# Substitutions in a minibinder against a competence-specific regulator

The target was the competence-specific regulator from Amphritea balenae.

Target sequence: MAALPGLGPKSAQWLAQVGIITEQQLRKLGPVRAFLLLERGCSVKPSLNFLYAMVGALEERHWQDVALHDKARLLMELESYREMDQFFE

Starting binder sequence: NIKEMLKIKRRNFIEMLKEKAKQLLKNGMSREEAKEMFEEFIEIFMKIIEKILEEEEEEEEEEEEEQQ

This is the structural model for those sequences.
């Protein structure tokens, strides 16, 4: 089962749908890339709060602290990978 | 401000990567290899952005302390 402390069972189920079931897998891919996989692979789009929750789970921080301090960086990273995916389609 | 400057630098960097990838693909690199190169440079660039933003946050905290 998912070993993702800080994320609930619904979040673990979403990530499992795109092949992410362990903390190591999430850490290796990165929360931004995982967010993009979910955005493309699920009928229900994840919110930015979910991105912050994944970062918080990996860094042992509250998602609200992530949203307050890391939003600009995360959005820039998200857009960069989104542009890469678009370029290679 | 620093965040707006970084957004511009990020955009310019991504455009540079697109041009590099086009050149490598034209020269025979596989799409998978070109994409992996693109991914690696994004990772490097985002680490630099993160460091810059951390330094900016520290400078803002120091300025607030000096004004009090």
């Amino acid at each position: 089962m998912a070993a993702l402390p800080g994320l609930g069972p619904k979040s673990a189920q979403w990530l499992a749908q795109v092949g992410i079931i362990t903390e190591q897998q999430l850490r290796k891919l990165g929360p931004v890339r995982a967010f993009l996989l979910l955005e493309r692979g699920c009928s229900v789009k994840p919110s930015l709060n979910f991105l912050y929750a994944m970062v918080g789970a990996l860094e042992e921080r509250h998602w609200q602290d992530v949203a307050l301090h890391d939003k600009a960086r995360l959005l820039m990273e998200l857009e960069s990978y989104r542009e890469m995916d678009q370029f290679f389609e | 401000n620093i965040k707006e400057m970084l957004k511009i630098k990020r955009r310019n960097f991504i455009e540079m990567l697109k041009e590099k990838a086009k050149q490598l693909l034209k020269n025979g690199m596989s799409r998978e290899e070109a994409k992996e190169m693109f991914e690696e440079f994004i990772e490097i660039f985002m680490k630099i952005i993160e460091k810059i933003l951390e330094e900016e946050e520290e400078e803002e905290e120091e300025e607030e302390e000096e004004q009090q």

All structures and outcomes described here were computed rather than measured, and remain unverified predictions.

Mutant 1. A21S and E39D were made in the starting binder, the first reference. A21 had rested on target F87, while E39 had packed against target M84 and formed a salt bridge with target R33. The mutant's predicted affinity came out behind the reference. S21 touched target F87 and F88. D39 met target Y81 but lost R33, which paired with binder E43 instead. The shorter acid also lay near target D85, so repulsion may have contributed.

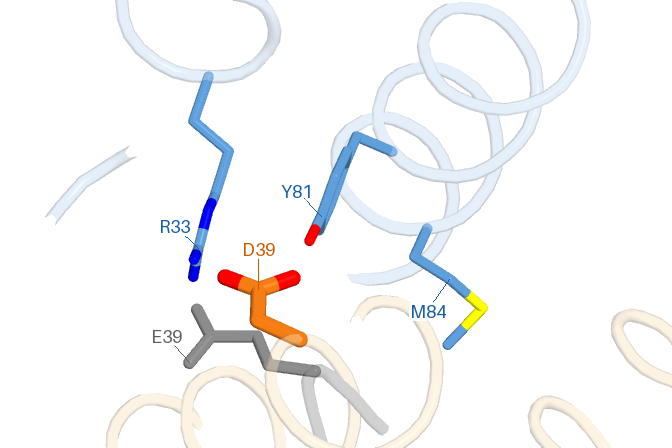
E39D beside target R33, Y81 and M84, with the old side chain gray, the new one orange and target residues blue. Each close-up shows one of several predicted models, with close polar atoms joined by dashes; the text follows the consensus of the predictions, so the two can differ.

Mutant 2. I14Y, A21Y, R31V and E57N came together. I14 had contacted target S80 and E83, A21 target F87, and R31 target F88, including its backbone; E57 had grazed target H69. Relative to the reference, the modelled interaction became far weaker. No reliable binding position emerged, leaving crowding by the tyrosines only a guess.

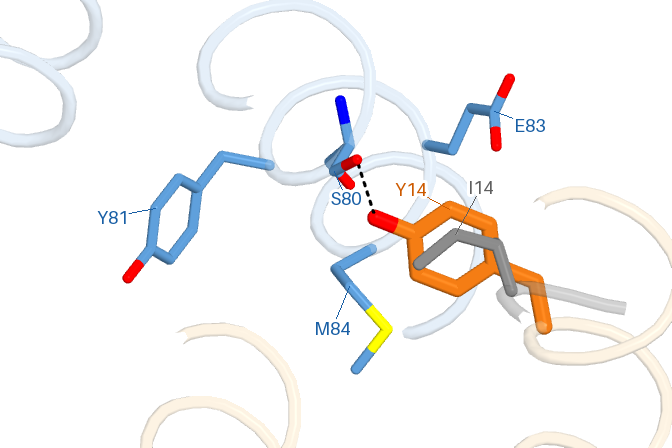
I14Y with target S80, Y81, E83 and M84.

Mutant 3. The substitutions were R10L, K18L, E39K and E43K. R10 and K18 had formed salt bridges with target E83, and E39 with target R33; E43 had brushed target Y81. The binder was predicted to bind far worse. The leucines kept some packing, but those bridges and the hydrogen bond from R10 to target S80 disappeared, and K39 faced the positive target R33. Poorer charge pairing was a likely cause.

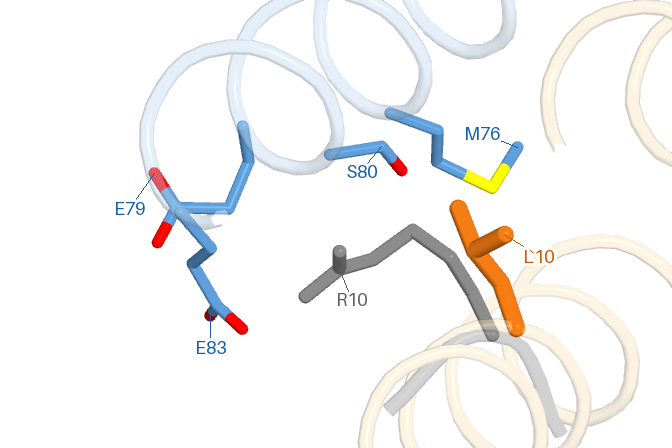
R10L with target M76, E79, S80 and E83.

Mutant 4. E50S replaced a residue lying against target R73, and E57Q one that skimmed target H69. Afterward, the binder was expected to bind about as before. S50 scarcely reached R73, Q57 settled against H69, and binder R10 gained a salt bridge to target E79. These shifts may have been minor or may have cancelled.

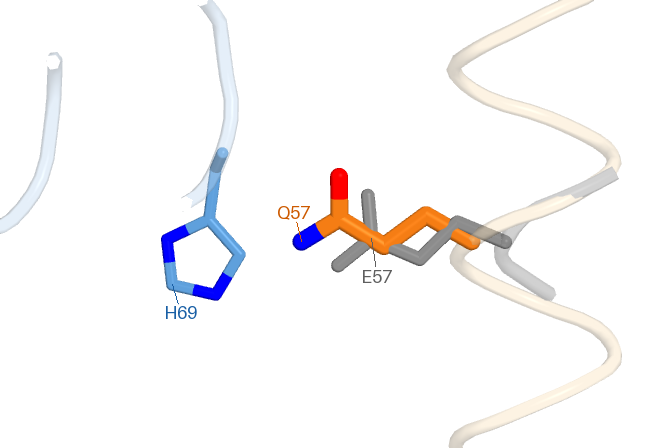
E57Q with target H69.

Mutant 5. I2T was paired with E39A. I2 had made no lasting contact, whereas E39 had engaged target R33 and M84. Predicted binding went up, and this mutant became the reference. T2 stayed off the interface, and A39 kept the M84 contact without the salt bridge. Alanine may have helped by favoring the helix and removing a charge from beside hydrophobic packing, although its effect was not separated from that of I2T.

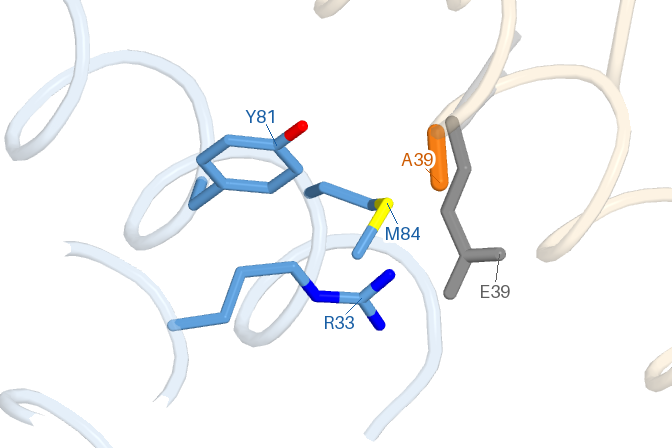
E39A with target R33, Y81 and M84.

Mutant 6. K18L, K22F, A34Y and F38V were combined. K18 and K22 had lain against target F87, with K18 also bridging to target E83; A34 and F38 had touched target F88, and F38 also target M84. Computed affinity fell far behind the reference. The complex could not be modelled with confidence, but redistributing bulk around the target's two rings plausibly spoiled the fit.

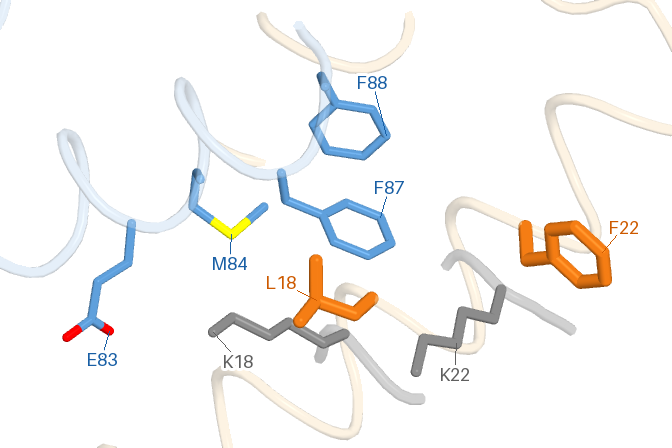
K18L and K22F with target E83, M84, F87 and F88.

Mutant 7. This mutant carried K3V, K7E, R31K and E50K, at positions that had touched target A72, M76, F88 and R73, respectively. The set made the predicted interaction stronger and was carried forward into the reference. K31 preserved the hydrogen bond to the F88 backbone, while V3 and E7 made only faint contact and binder L6 left target M76. K50 gained a salt bridge with target E59, which may have outweighed the nearby positive charge of R73, though no substitution was tested alone.

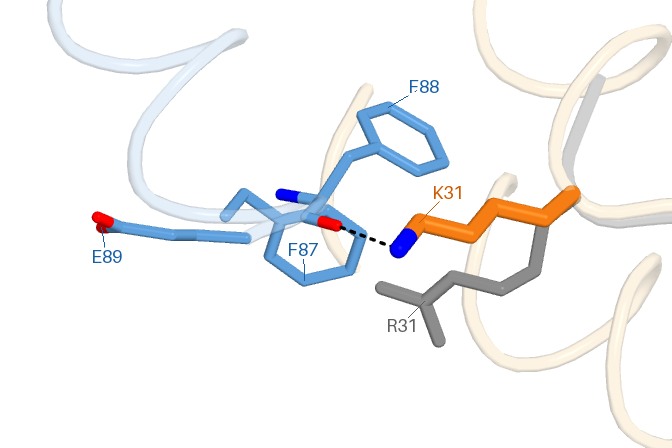
R31K with target F87, F88 and E89.

Mutant 8. E65L and Q67P altered the binder's C-terminal end, where neither residue had held a steady contact. In the model, the binder bound essentially no differently. The new residues also stayed clear of the target, probably explaining why even proline was tolerated.

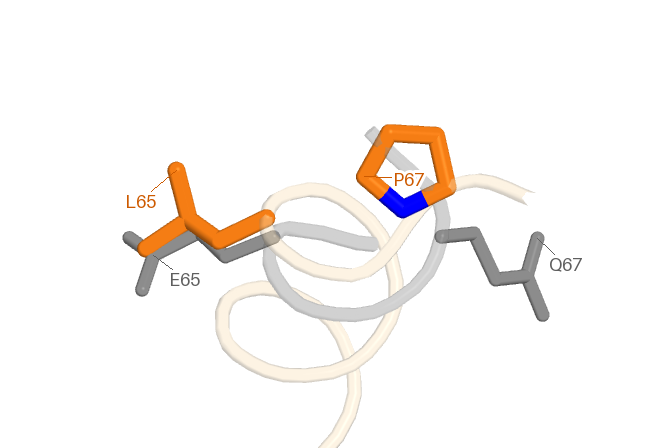
E65L and Q67P, with no target residue near enough to draw.

Mutant 9. K22R, I49V, E55A and E64G were introduced. K22 had leaned on target F87 and I49 on target M76; the glutamates had no stable target partner. With these changes, the binder was expected to hold about as tightly. R22 retained F87, presumably because arginine also has a long hydrocarbon stem. V49 only grazed target R73 and M76, suggesting that close packing there was dispensable.

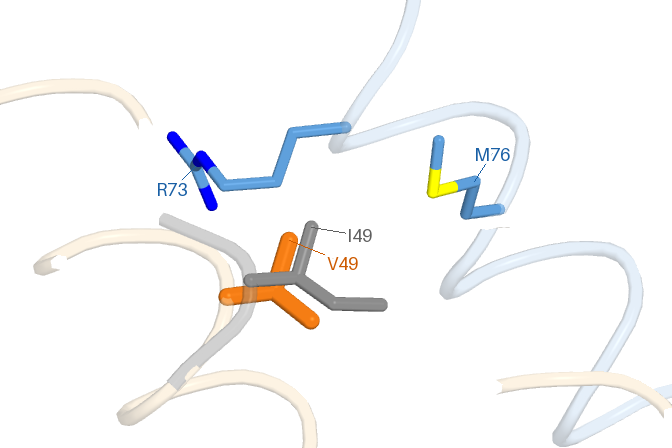
I49V with target R73 and M76.

Mutant 10. E32G, K47A, K50P and E62R were made together. Of the old residues, only K50 had consistently touched the target, at E59 and R73. Computed binding went down. P50 still met R73 but lost the salt bridge, binder I49 slipped off target M76, and binder E43 approached the like-charged target E77 while hydrogen bonding to target Y81. The missing bridge and a helix destabilized by proline and glycine were both plausible causes.

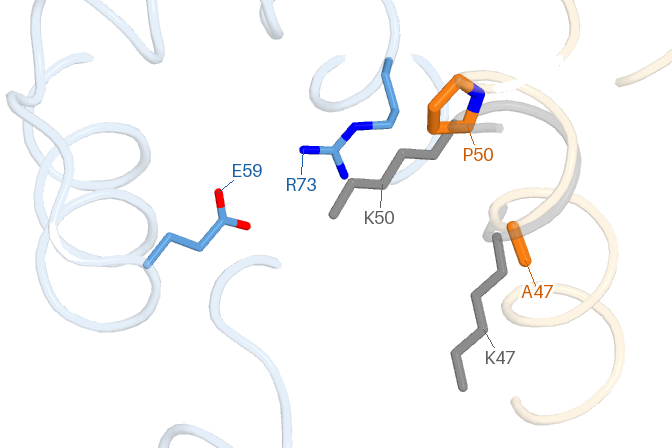
K50P and K47A with target E59 and R73.

Mutant 11. K35R accompanied I49V. K35 had packed against target M84 and F88 and paired with target D85; I49 had touched target M76. Set against the reference, predicted affinity came out about even. R35 kept those partners despite nearing target R33, so either long, positive side chain seemed to serve. V49 again made only light contact.

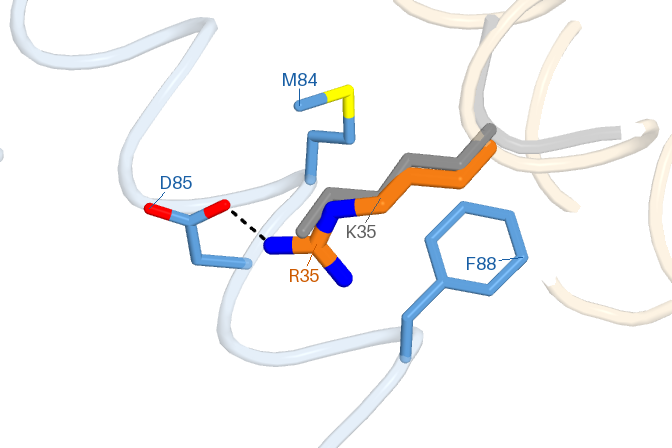
K35R with target M84, D85 and F88.

Mutant 12. The substitutions were R10Y, K22V, K31V and M46E. R10 had engaged target M76, E79, S80 and E83; K22 and K31 had met target F87 and F88, respectively; and M46 had covered target R73, M76 and E77. The predicted interaction was far weaker than that of the reference. No dependable arrangement was found, although losing the arginine's polar bonds and placing an acid near target E77 could both have hurt.

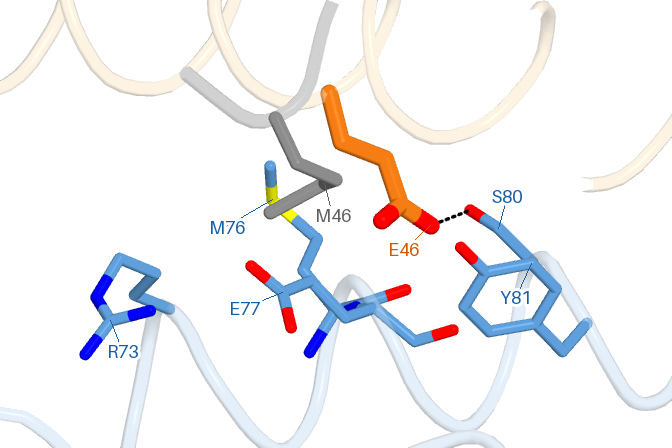
M46E with target R73, M76, E77, S80 and Y81.

Mutant 13. F13V, K22R, K35R and E43Q came next. F13 had lacked steady contact, K22 had touched target F87, K35 had met target M84, D85 and F88, and E43 had brushed target Y81. The binder was predicted to bind much the same. Both arginines kept the lysines' contacts, and V13 and Q43 remained peripheral, which probably accounted for the tie.

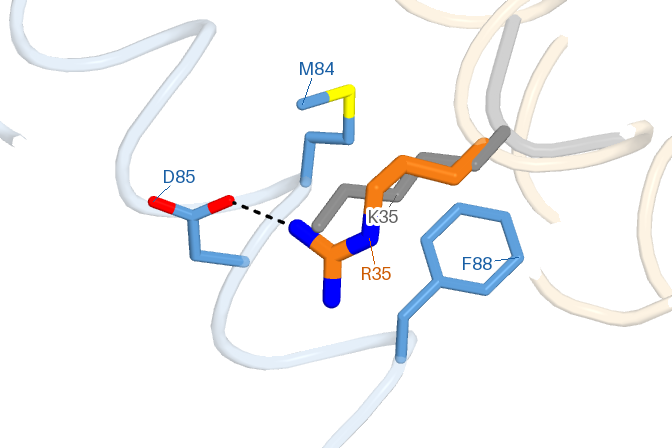
K35R with target M84, D85 and F88.

Mutant 14. R10K was combined with I42P. R10 had bonded to target S80 and E83, and I42 had nestled against target S80, Y81 and M84. Afterward, the binder was expected to bind far more loosely. No trustworthy structure of the complex showed why. Proline may have distorted the middle of the second helix, and lysine may not have reproduced arginine's bonds.

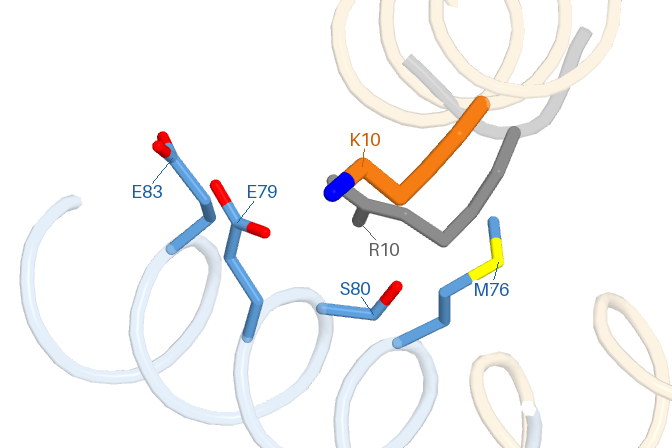
R10K with target M76, E79, S80 and E83.

Mutant 15. A39E and K50P replaced the alanine against target M84 and the lysine contacting target E59 and R73. Predicted binding dropped sharply. E39 recovered its salt bridge with target R33, but P50 could not pair with E59, and binder M46 lost R73. The restored bridge apparently could not offset the proline, and the glutamate may itself have been unfavorable, as mutant 5 suggested.

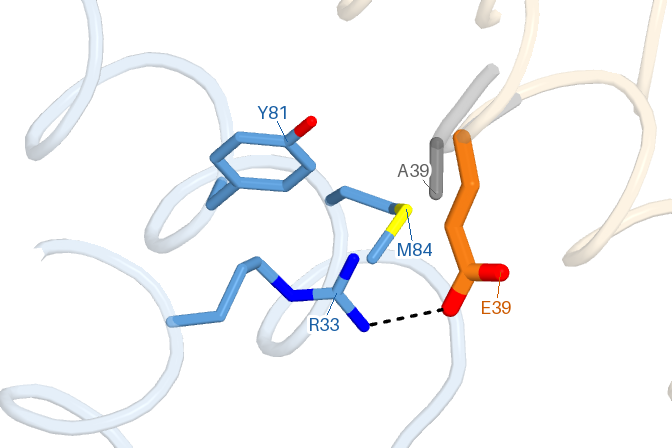
A39E with target R33, Y81 and M84.

Mutant 16. K22I, K50V, L53Q and E57A were introduced. K22 had rested on target F87 and K50 had paired with target E59, while L53 and E57 had grazed target R73 and H69, respectively. Modelled affinity came out far behind the reference. I22 kept F87, but V50 lost the bridge and scarcely reached R73, and binder I49 left target M76. Loosening this end of the interface was a likely cause, though it could not be assigned to one substitution.

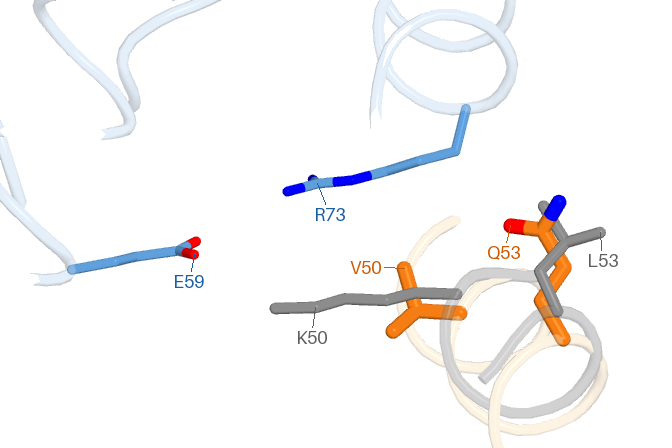
K50V and L53Q with target E59 and R73.

The best design was mutant 7, which carried I2T, K3V, K7E, R31K, E39A and E50K. It was predicted to bind better than the start, with a confidently modelled interface.

Final binder sequence: NTVEMLEIKRRNFIEMLKEKAKQLLKNGMSKEEAKEMFAEFIEIFMKIIKKILEEEEEEEEEEEEEQQ

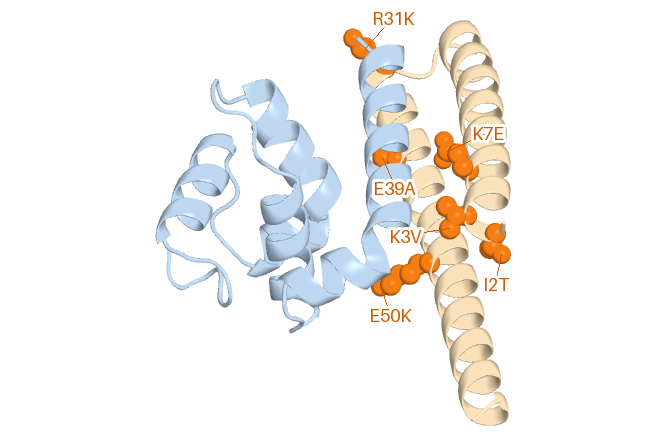
The final complex, with the target pale blue, the binder pale orange and side chains that differ from the start as orange spheres.

The predictions favored a binder that covered the target's helical surface from M76 to F88 with hydrophobic F38, I42 and M46, and kept small alanines at 21 and 34 beside target F87 and F88. They also favored long, positive side chains around this strip: R10 and K18 for target E83, lysine or arginine at 35 for target D85, K50 for target E59, and lysine or arginine at 22 and 31 beside the rings. Designs with alanine at binder position 39 fared better than those with a charge there, while position 49 tolerated valine and the C-terminal tip was permissive.

Because substitutions always came in groups, these preferences remained inferences. The predictions argued against proline in the contacting part of the second helix, bulky rings at the small positions, an acid at 46, and trading the positive side chains for hydrophobic ones.